Biochemist: Which surface of the target is this 64-residue minibinder meant to cover? The target is a phosphotyrosine protein phosphatase I domain-containing protein from Clostridiaceae.

Target sequence: MKVLFVCTGNTCRSPMAEVIFNETYLKAEADSRGLFVQRGSTISEETRKILKREYGYDEDREAEELMDLDLAEAEYVITMTEAQKREVKRRYGGERVYTLKELAGESGDVMDPYGMKEEIYLRTFSEIRRLIHKITQFDKYRR

Starting binder sequence: QTAEEFKRENPAIYDFLLMNYYYAVNDDRDDHDHDHDHDHDHHHHMTMEEAEADPEFQAFAAAQ

Predicted starting complex, target first:
């Protein structure tokens, strides 16, 4: 199942979601993109530390901007906020564009940790992990 | 509640969970199928309709 996680910069929230999804679900094929990517940016240091500690993920990956082709390949597009969901739909239209919280049966947005203390990055990571576990529920295929 | 009630009230998450179930039961990534494909009654080839009707999925959806 091909899933595309989207946030603004592709340096914090959507890389967290991508790694969590791929590590949680054996049949997962997740990737991530940003809506407003700064050229040359990479996964934030705070995010890299968390992903390395929790999953042994140690890639220094550049942020990638969302393109039409990405949407054509994904079965689901999952954004971190309602504003991001509206922006994806405004740019490309498309079906099966949801917020992560909406898919989990909750309201609101995933908090943006950018520029904040490491503790806030940890809280954002924990929230994303909880939400992903809630939407990936067939235990015989979970890690 | 029933799976039909859950679907009616929560069509987005129902569709996502059904798709997860469909891929899970049609098991393309299972390397434990070994190098030799013996003709056991191994699994699968559920259509989407069969996956949705499957008692396991229906019970799961009803429990949400």
């Amino acid at each position: 199942m091909k899933v595309l996680f989207v946030c603004t910069g592709n340096t914090c929230r959507s890389p967290m979601a991508e790694v969590i999804f791929n590590e949680t679900y054996l049949k997962a094929e997740a990737d991530s993109r940003g809506l407003f990517v700064q050229r040359g940016s990479t996964i934030s240091e705070e995010t890299r530390k968390i992903l390395k500690r929790e999953y042994g993920y140690d890639e220094d990956r550049e942020a990638e901007e969302l393109m039409d082709l990405d949407l054509a390949e994904a079965e689901y597009v999952i954004t971190m906020t309602e504003a991001q969901k509206r922006e994806v739909k405004r740019r490309y239209g498309g079906e099966r564009v949801y917020t992560l919280k909406e898919l989990a049966g909750e309201s609101g947005d995933v908090m943006d940790p950018y520029g904040m203390k490491e503790e806030i990055y940890l809280r954002t990571f924990s929230e994303i992990r909880r939400l992903i576990h809630k939407i990936t529920q067939f235990d015989k295929y979970r890690r | 509640q029933t799976a039909e009630e859950f679907k009616r009230e929560n069509p987005a998450i129902y569709d996502f969970l059904l798709m997860n179930y469909y891929y899970a039961v049609n098991d393309d990534r299972d390397d434990h199928d070994h190098d030799h494909d013996h003709d056991h009654d191994h699994h699968h080839h559920m259509t989407m309709e069969e996956a949705e009707a499957d008692p396991e999925f229906q019970a799961f959806a009803a429990a949400q």

Structural biologist: It is a patch of strands, helices and loops where the target's N-terminus lies near its C-terminal stretch, with both nonpolar and charged side chains. All structures and mutation outcomes here come from computational prediction, not measurement.

Biochemist: Call the best design so far the reference, and make each candidate from it. How does D27Q/F60I compare with the start?

Structural biologist: It is favored by the calculation and becomes the reference. The starting binder cannot be placed reliably on the target, so there are no earlier contacts to compare. Now Q27, in binder helix 2, hydrogen bonds to the backbone of target Y141, and I60, in helix 4, rests against target F138. Either mutation, or both, could be responsible.

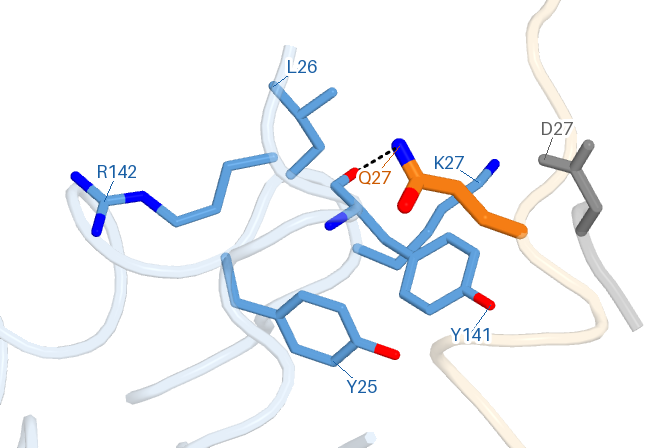
D27Q is shown near target K27, Y141 and R142, with the old side chain gray, the new one orange and target residues blue. Each close-up shows one of several predicted models, with close polar atoms joined by dashes; only those that persist from model to model count as bonds in the text.

Biochemist: What does N20L do, in helix 2?

Structural biologist: The calculation strongly favors it, and it is carried forward. The asparagine touches target M1 and F138. Leucine keeps both, adds target Y25 and T136, and makes a backbone hydrogen bond to Y25. These surroundings are largely nonpolar, so they probably suit a hydrocarbon side chain better than an amide that must give up water to be buried.

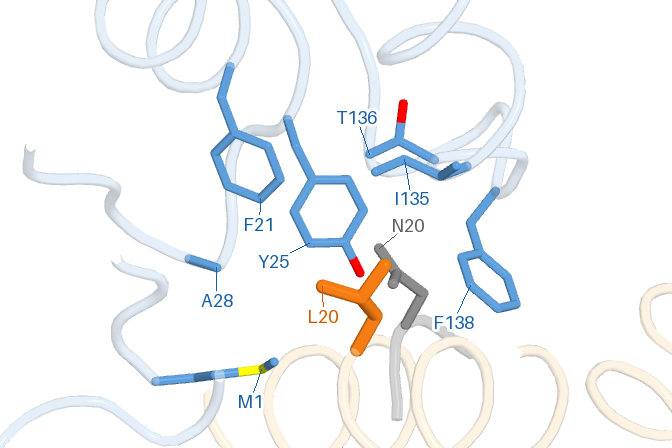
N20L is shown among target M1, Y25, T136 and F138.

Biochemist: And F16E, one turn earlier on that helix?

Structural biologist: That candidate is strongly disfavored, so F16 stays. In the reference, the ring sits against target Y76, I78, L103 and I135. With glutamate, the prediction no longer settles on a dependable arrangement of the complex. The likely cause is that a large nonpolar surface is lost and a charge is offered to a hydrophobic pocket.

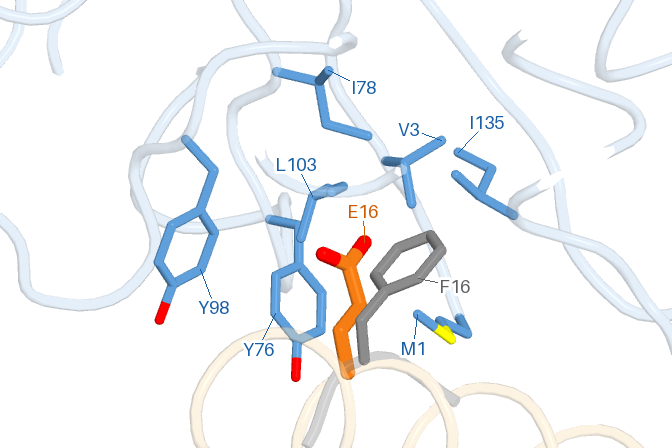
F16E is overlaid on the reference's pose, with target Y76, I78, L103 and I135.

Biochemist: How does A24D fare?

Structural biologist: It is disfavored by the calculation and is dropped. Binder A24, in helix 2, lies against target K27 and Y141. Aspartate forms a salt bridge with K27 but loses Y141. Although binder L17 picks up target Q137, binder L20, Y21 and I60 all lose target F138. The new charge pair apparently does not repay the lost packing.

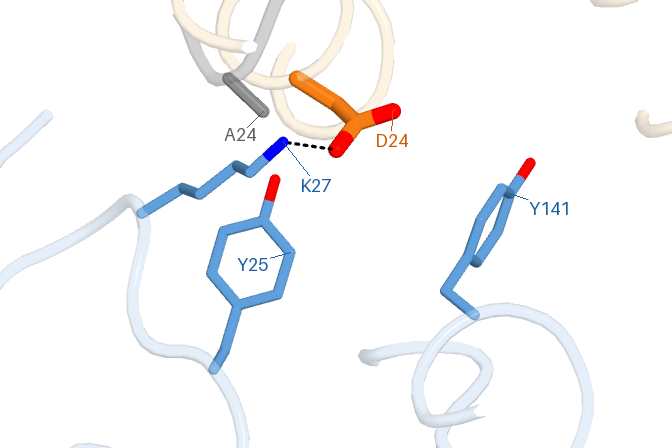
A24D is shown beside target Y25, K27 and Y141.

Biochemist: What about I13L, near the start of helix 2?

Structural biologist: This one is favored, giving a reference that carries I13L/N20L/D27Q/F60I. Isoleucine touches target L103, whereas leucine touches target I135. Binder F16 also gains target V3 and a backbone hydrogen bond to target Y76. In exchange, binder D15 gives up a hydrogen bond to Y76 and a salt bridge with target R96, and binder L20 loses target T136. Moving the side chain's branch point may let F16 seat better, outweighing those losses.

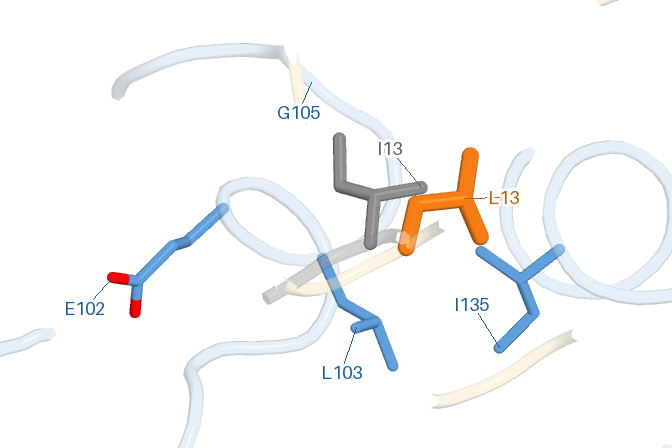
I13L is shown with target E102, L103, G105 and I135.

Biochemist: What happens with L20Y?

Structural biologist: The calculation disfavors it, and leucine is retained. Tyrosine keeps the leucine's partners, target M1, Y25 and F138, and extends to K27, A28 and Y141, with hydrogen bonds to the target backbone at L26, K27 and Y141. Meanwhile, binder F16 loses target I78 and gains F21. The larger ring may shift F16 in its pocket, so a longer list of contacts need not mean a better fit.

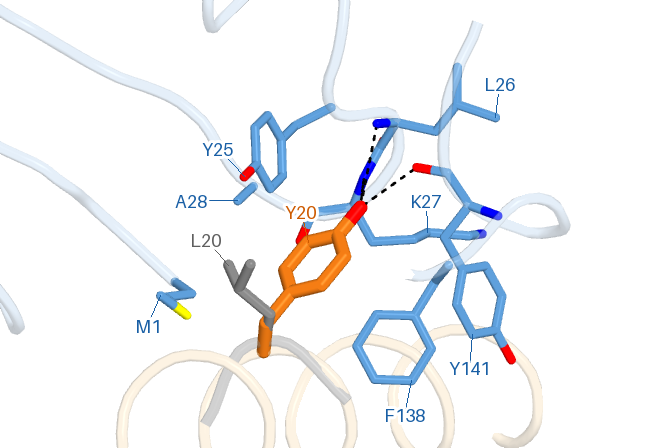
L20Y is shown among target M1, Y25, K27, F138 and Y141.

Biochemist: And the pair A24Q/E56R?

Structural biologist: Together they are strongly disfavored, and neither is kept. Glutamine at 24 still touches target K27 but loses the alanine's contact with Y141. In binder helix 4, E56 has a salt bridge with target K140, while arginine finds no stable partner. Putting a positive charge near that lysine plausibly hurts, as might crowding at 24, but the two effects cannot be separated here.

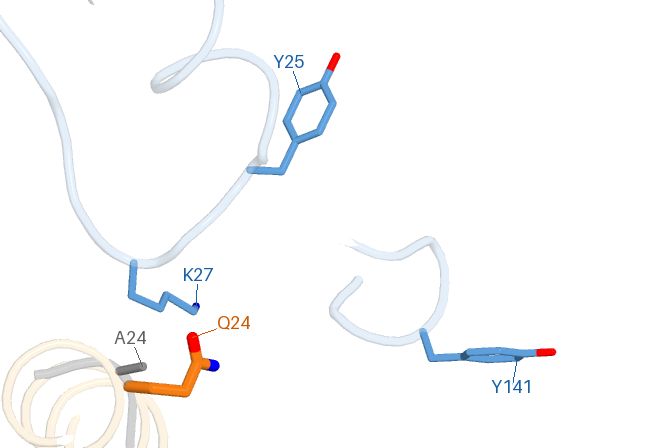
A24Q is shown next to target Y25, K27 and Y141.

Biochemist: Where does D15E come out?

Structural biologist: About level with the reference, which keeps D15. This helix 2 aspartate has a backbone hydrogen bond to target Y76. The longer glutamate hydrogen bonds to Y76 and reaches target R96 for a salt bridge. That brings no evident advantage, perhaps because water competes well for these charged groups.

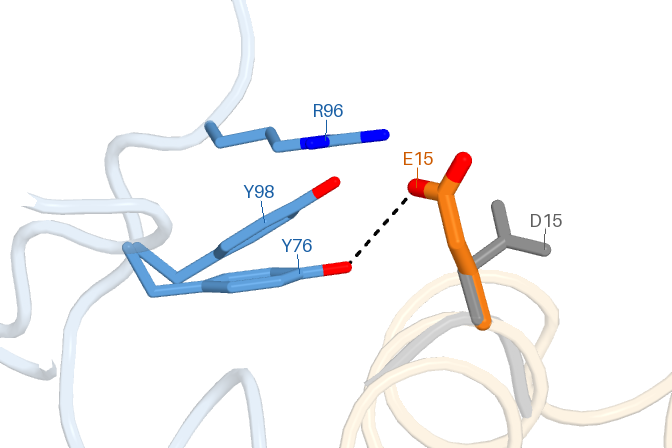
D15E is shown with target Y76, R96 and Y98.

Biochemist: What is the result for Y21A?

Structural biologist: It is disfavored, so the tyrosine remains. Both residues contact target F138 from helix 2, and binder L20 even regains target T136, so the contacts alone do not explain the result. One reasonable inference is that a methyl group covers much less of F138 than an aromatic ring does.

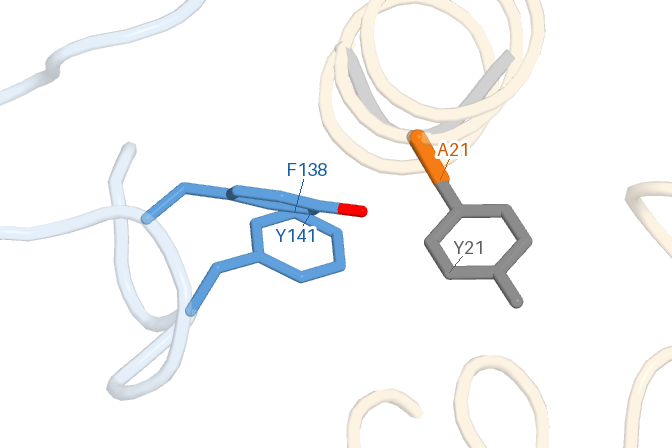
Y21A is shown beside target F138 and Y141.

Biochemist: How about F16W/A24Y?

Structural biologist: The calculation strongly disfavors the combination, and the reference stands. Tryptophan keeps the phenylalanine's packing partners and adds target F21 and a hydrogen bond to the backbone of target I135. Tyrosine at 24 touches target K27 and Y141, as alanine does. Elsewhere, however, hydrogen bonds disappear from binder L20, D28 and Q64 to target Y25, Y141 and Q137, respectively. Extra bulk may push the binder out of position, though neither mutation can be singled out.

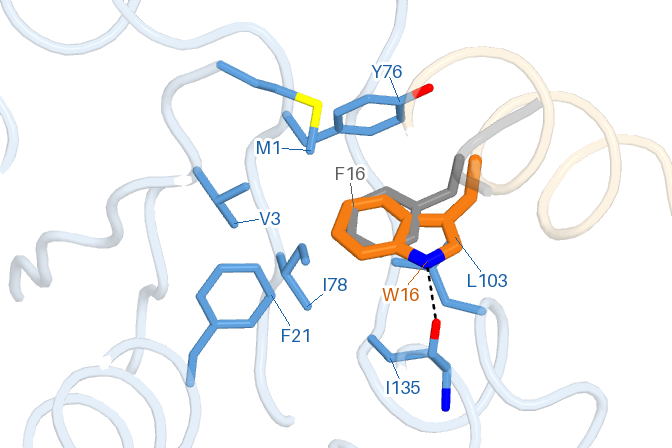
F16W is shown among target V3, F21, Y76, I78, L103 and I135.

Biochemist: What does L20W give?

Structural biologist: A strongly disfavored candidate, which is set aside. Beyond the leucine's partners, tryptophan touches target F21, K27, A28 and T136 and hydrogen bonds to the backbone of target L26. But binder F16 loses target I78, binder Y21 loses target F138, and binder D28 loses its hydrogen bond to target Y141. As with tyrosine, a big ring seems to fit here only at its neighbors' expense.

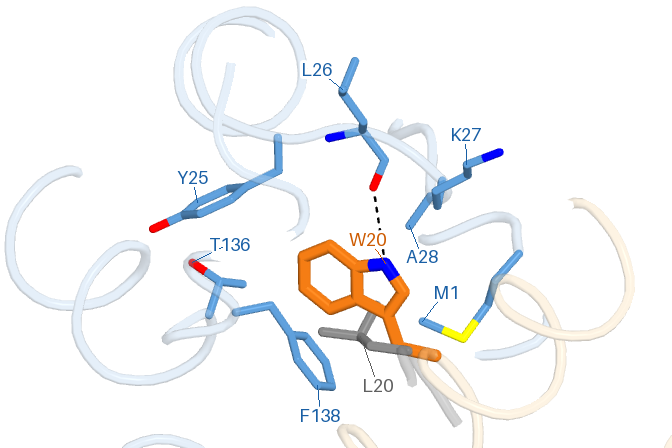
L20W is shown with target M1, Y25, L26, K27 and F138.

Biochemist: And L20I?

Structural biologist: It is disfavored by the calculation, so position 20 stays leucine. Isoleucine makes the same contacts with target M1, Y25 and F138, including the backbone hydrogen bond. Binder F57 gains target F138, but binder F16 loses target M1 and I78. Since the size is unchanged, shape probably matters: isoleucine branches closer to the backbone and is less suited to a helix. Tyrosine, tryptophan and isoleucine all cost F16 its contact with I78, which suggests that positions 16 and 20 fit as a unit.

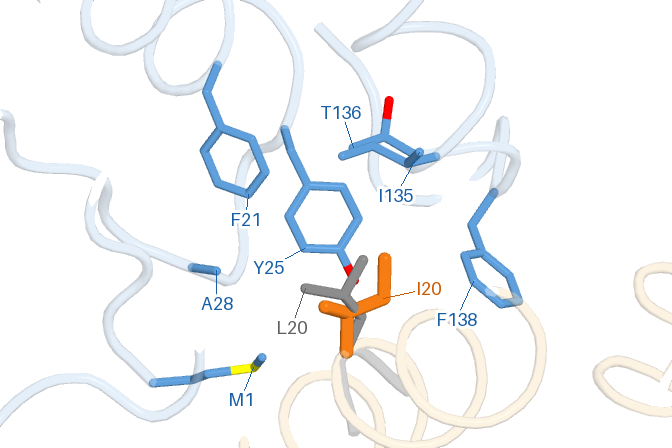
L20I is shown among target M1, F21, Y25 and F138.

Biochemist: How does D15M compare?

Structural biologist: The calculation has no real preference, and D15 is kept. The backbone hydrogen bond to target Y76 gives way to a glancing contact between methionine and that residue. Neither that bond nor the negative charge appears essential.

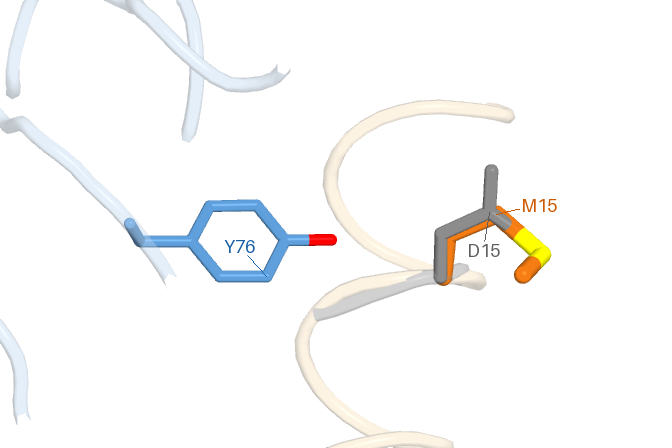
D15M is shown beside target Y76.

Biochemist: What about D31T, farther along helix 2?

Structural biologist: It is essentially neutral and is not adopted. Aspartate only grazes target K27, and threonine has no persistent contact with the target. The position seems too peripheral for this exchange to matter.

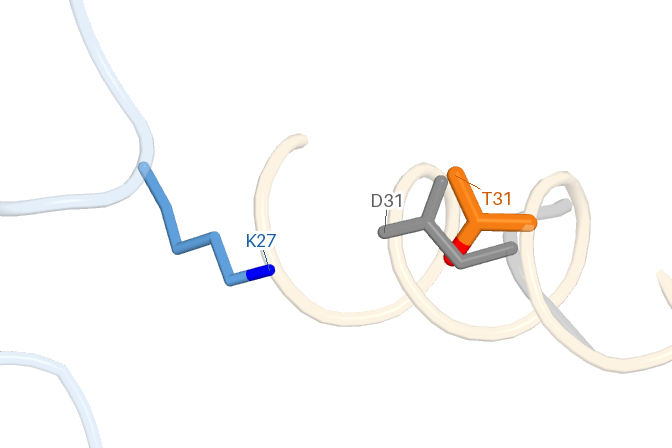
D31T is shown near target K27.

Biochemist: And N10T, in the loop before helix 2?

Structural biologist: Neither favored nor disfavored, so N10 stays. Asparagine brushes the target from E102 through G105, while threonine brushes only G105. Binder D15 and F16 lose their backbone hydrogen bonds to target Y76, and binder L20 gains target T136. These changes may be minor, or they may offset one another.

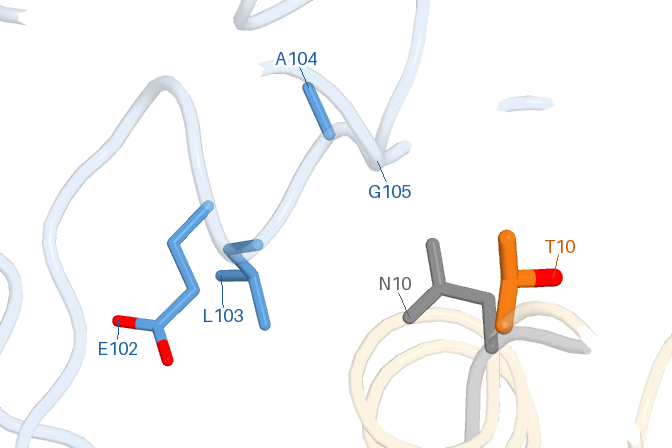
N10T is shown with target E102, L103, A104 and G105.

Biochemist: What comes of D15F?

Structural biologist: The outcome is about the same, leaving the reference unchanged. Phenylalanine only skims target Y76, and the backbone hydrogen bond seen with aspartate is absent. With glutamate, methionine and phenylalanine all tolerated, position 15 looks like a rim position with no pocket to fill.

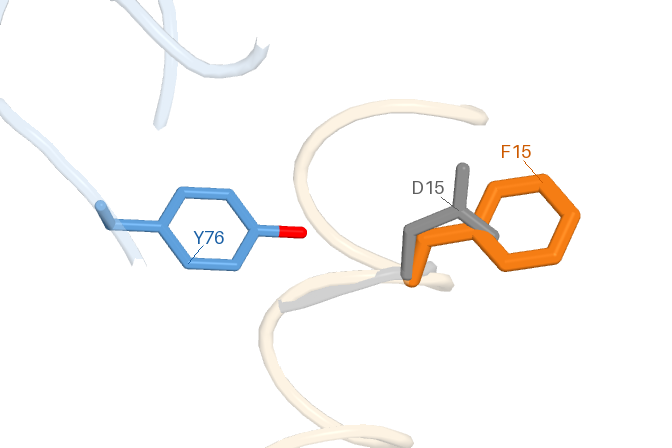
D15F is shown next to target Y76.

Biochemist: How does A12P do?

Structural biologist: It makes no appreciable difference to the calculation, and alanine is retained. Both residues lie against target Y98. Proline usually disrupts a helix, but it is often accepted in the first turn, which probably explains its tolerance at the beginning of helix 2.

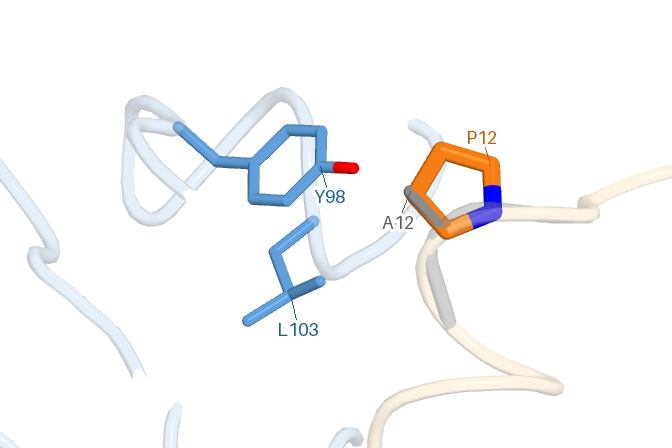
A12P is shown with target Y98 and L103.

Biochemist: Which design is best overall?

Structural biologist: The one carrying I13L/N20L/D27Q/F60I. The calculation strongly favors it over the start, and its interface is predicted with confidence, though whether it really binds is unknown.

Its sequence is: QTAEEFKRENPALYDFLLMLYYYAVNQDRDDHDHDHDHDHDHHHHMTMEEAEADPEFQAIAAAQ

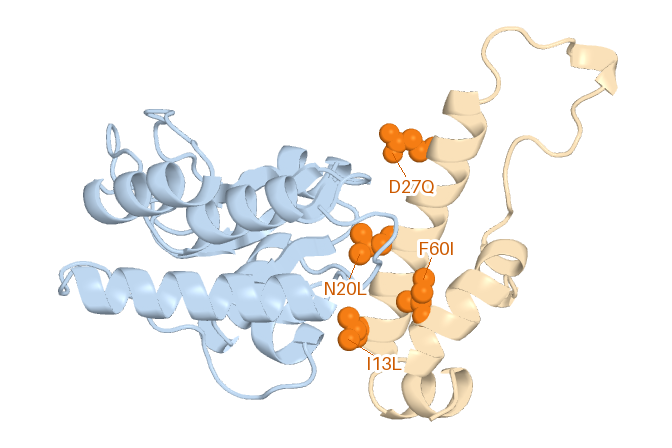
The whole final complex is shown with the target pale blue, the binder pale orange and the side chains that differ from the start as orange spheres.

Biochemist: So what does this target want from a binder?

Structural biologist: The predictions favor a closely fitted nonpolar face on helix 2. At its center are phenylalanine at 16, against target M1, V3, Y76, I78, L103 and I135, and leucine at 20, against target M1, Y25 and F138. Leucine is preferred to isoleucine at 13, tyrosine to alanine at 21, and a small alanine suits 24. Binder L17, Y21 and I60 also gather around target F138, although I60 is supported only jointly with Q27.

Around this core, the modelled polar contacts join binder Y23 to target E75, D28 to target K27 and Y141, E56 to target K140, and Q64 to target Q137, though none of these binder residues is varied alone. Positions 10, 12, 15 and 31 accept the mutations tried without benefit.

The predictions argue against a negative charge at 16 or 24, against asparagine, isoleucine or a large aromatic ring at 20, and against the pairs F16W/A24Y and A24Q/E56R. They favor preserving the fit of F16, L20 and the packing around target F138 over adding contacts that disturb it.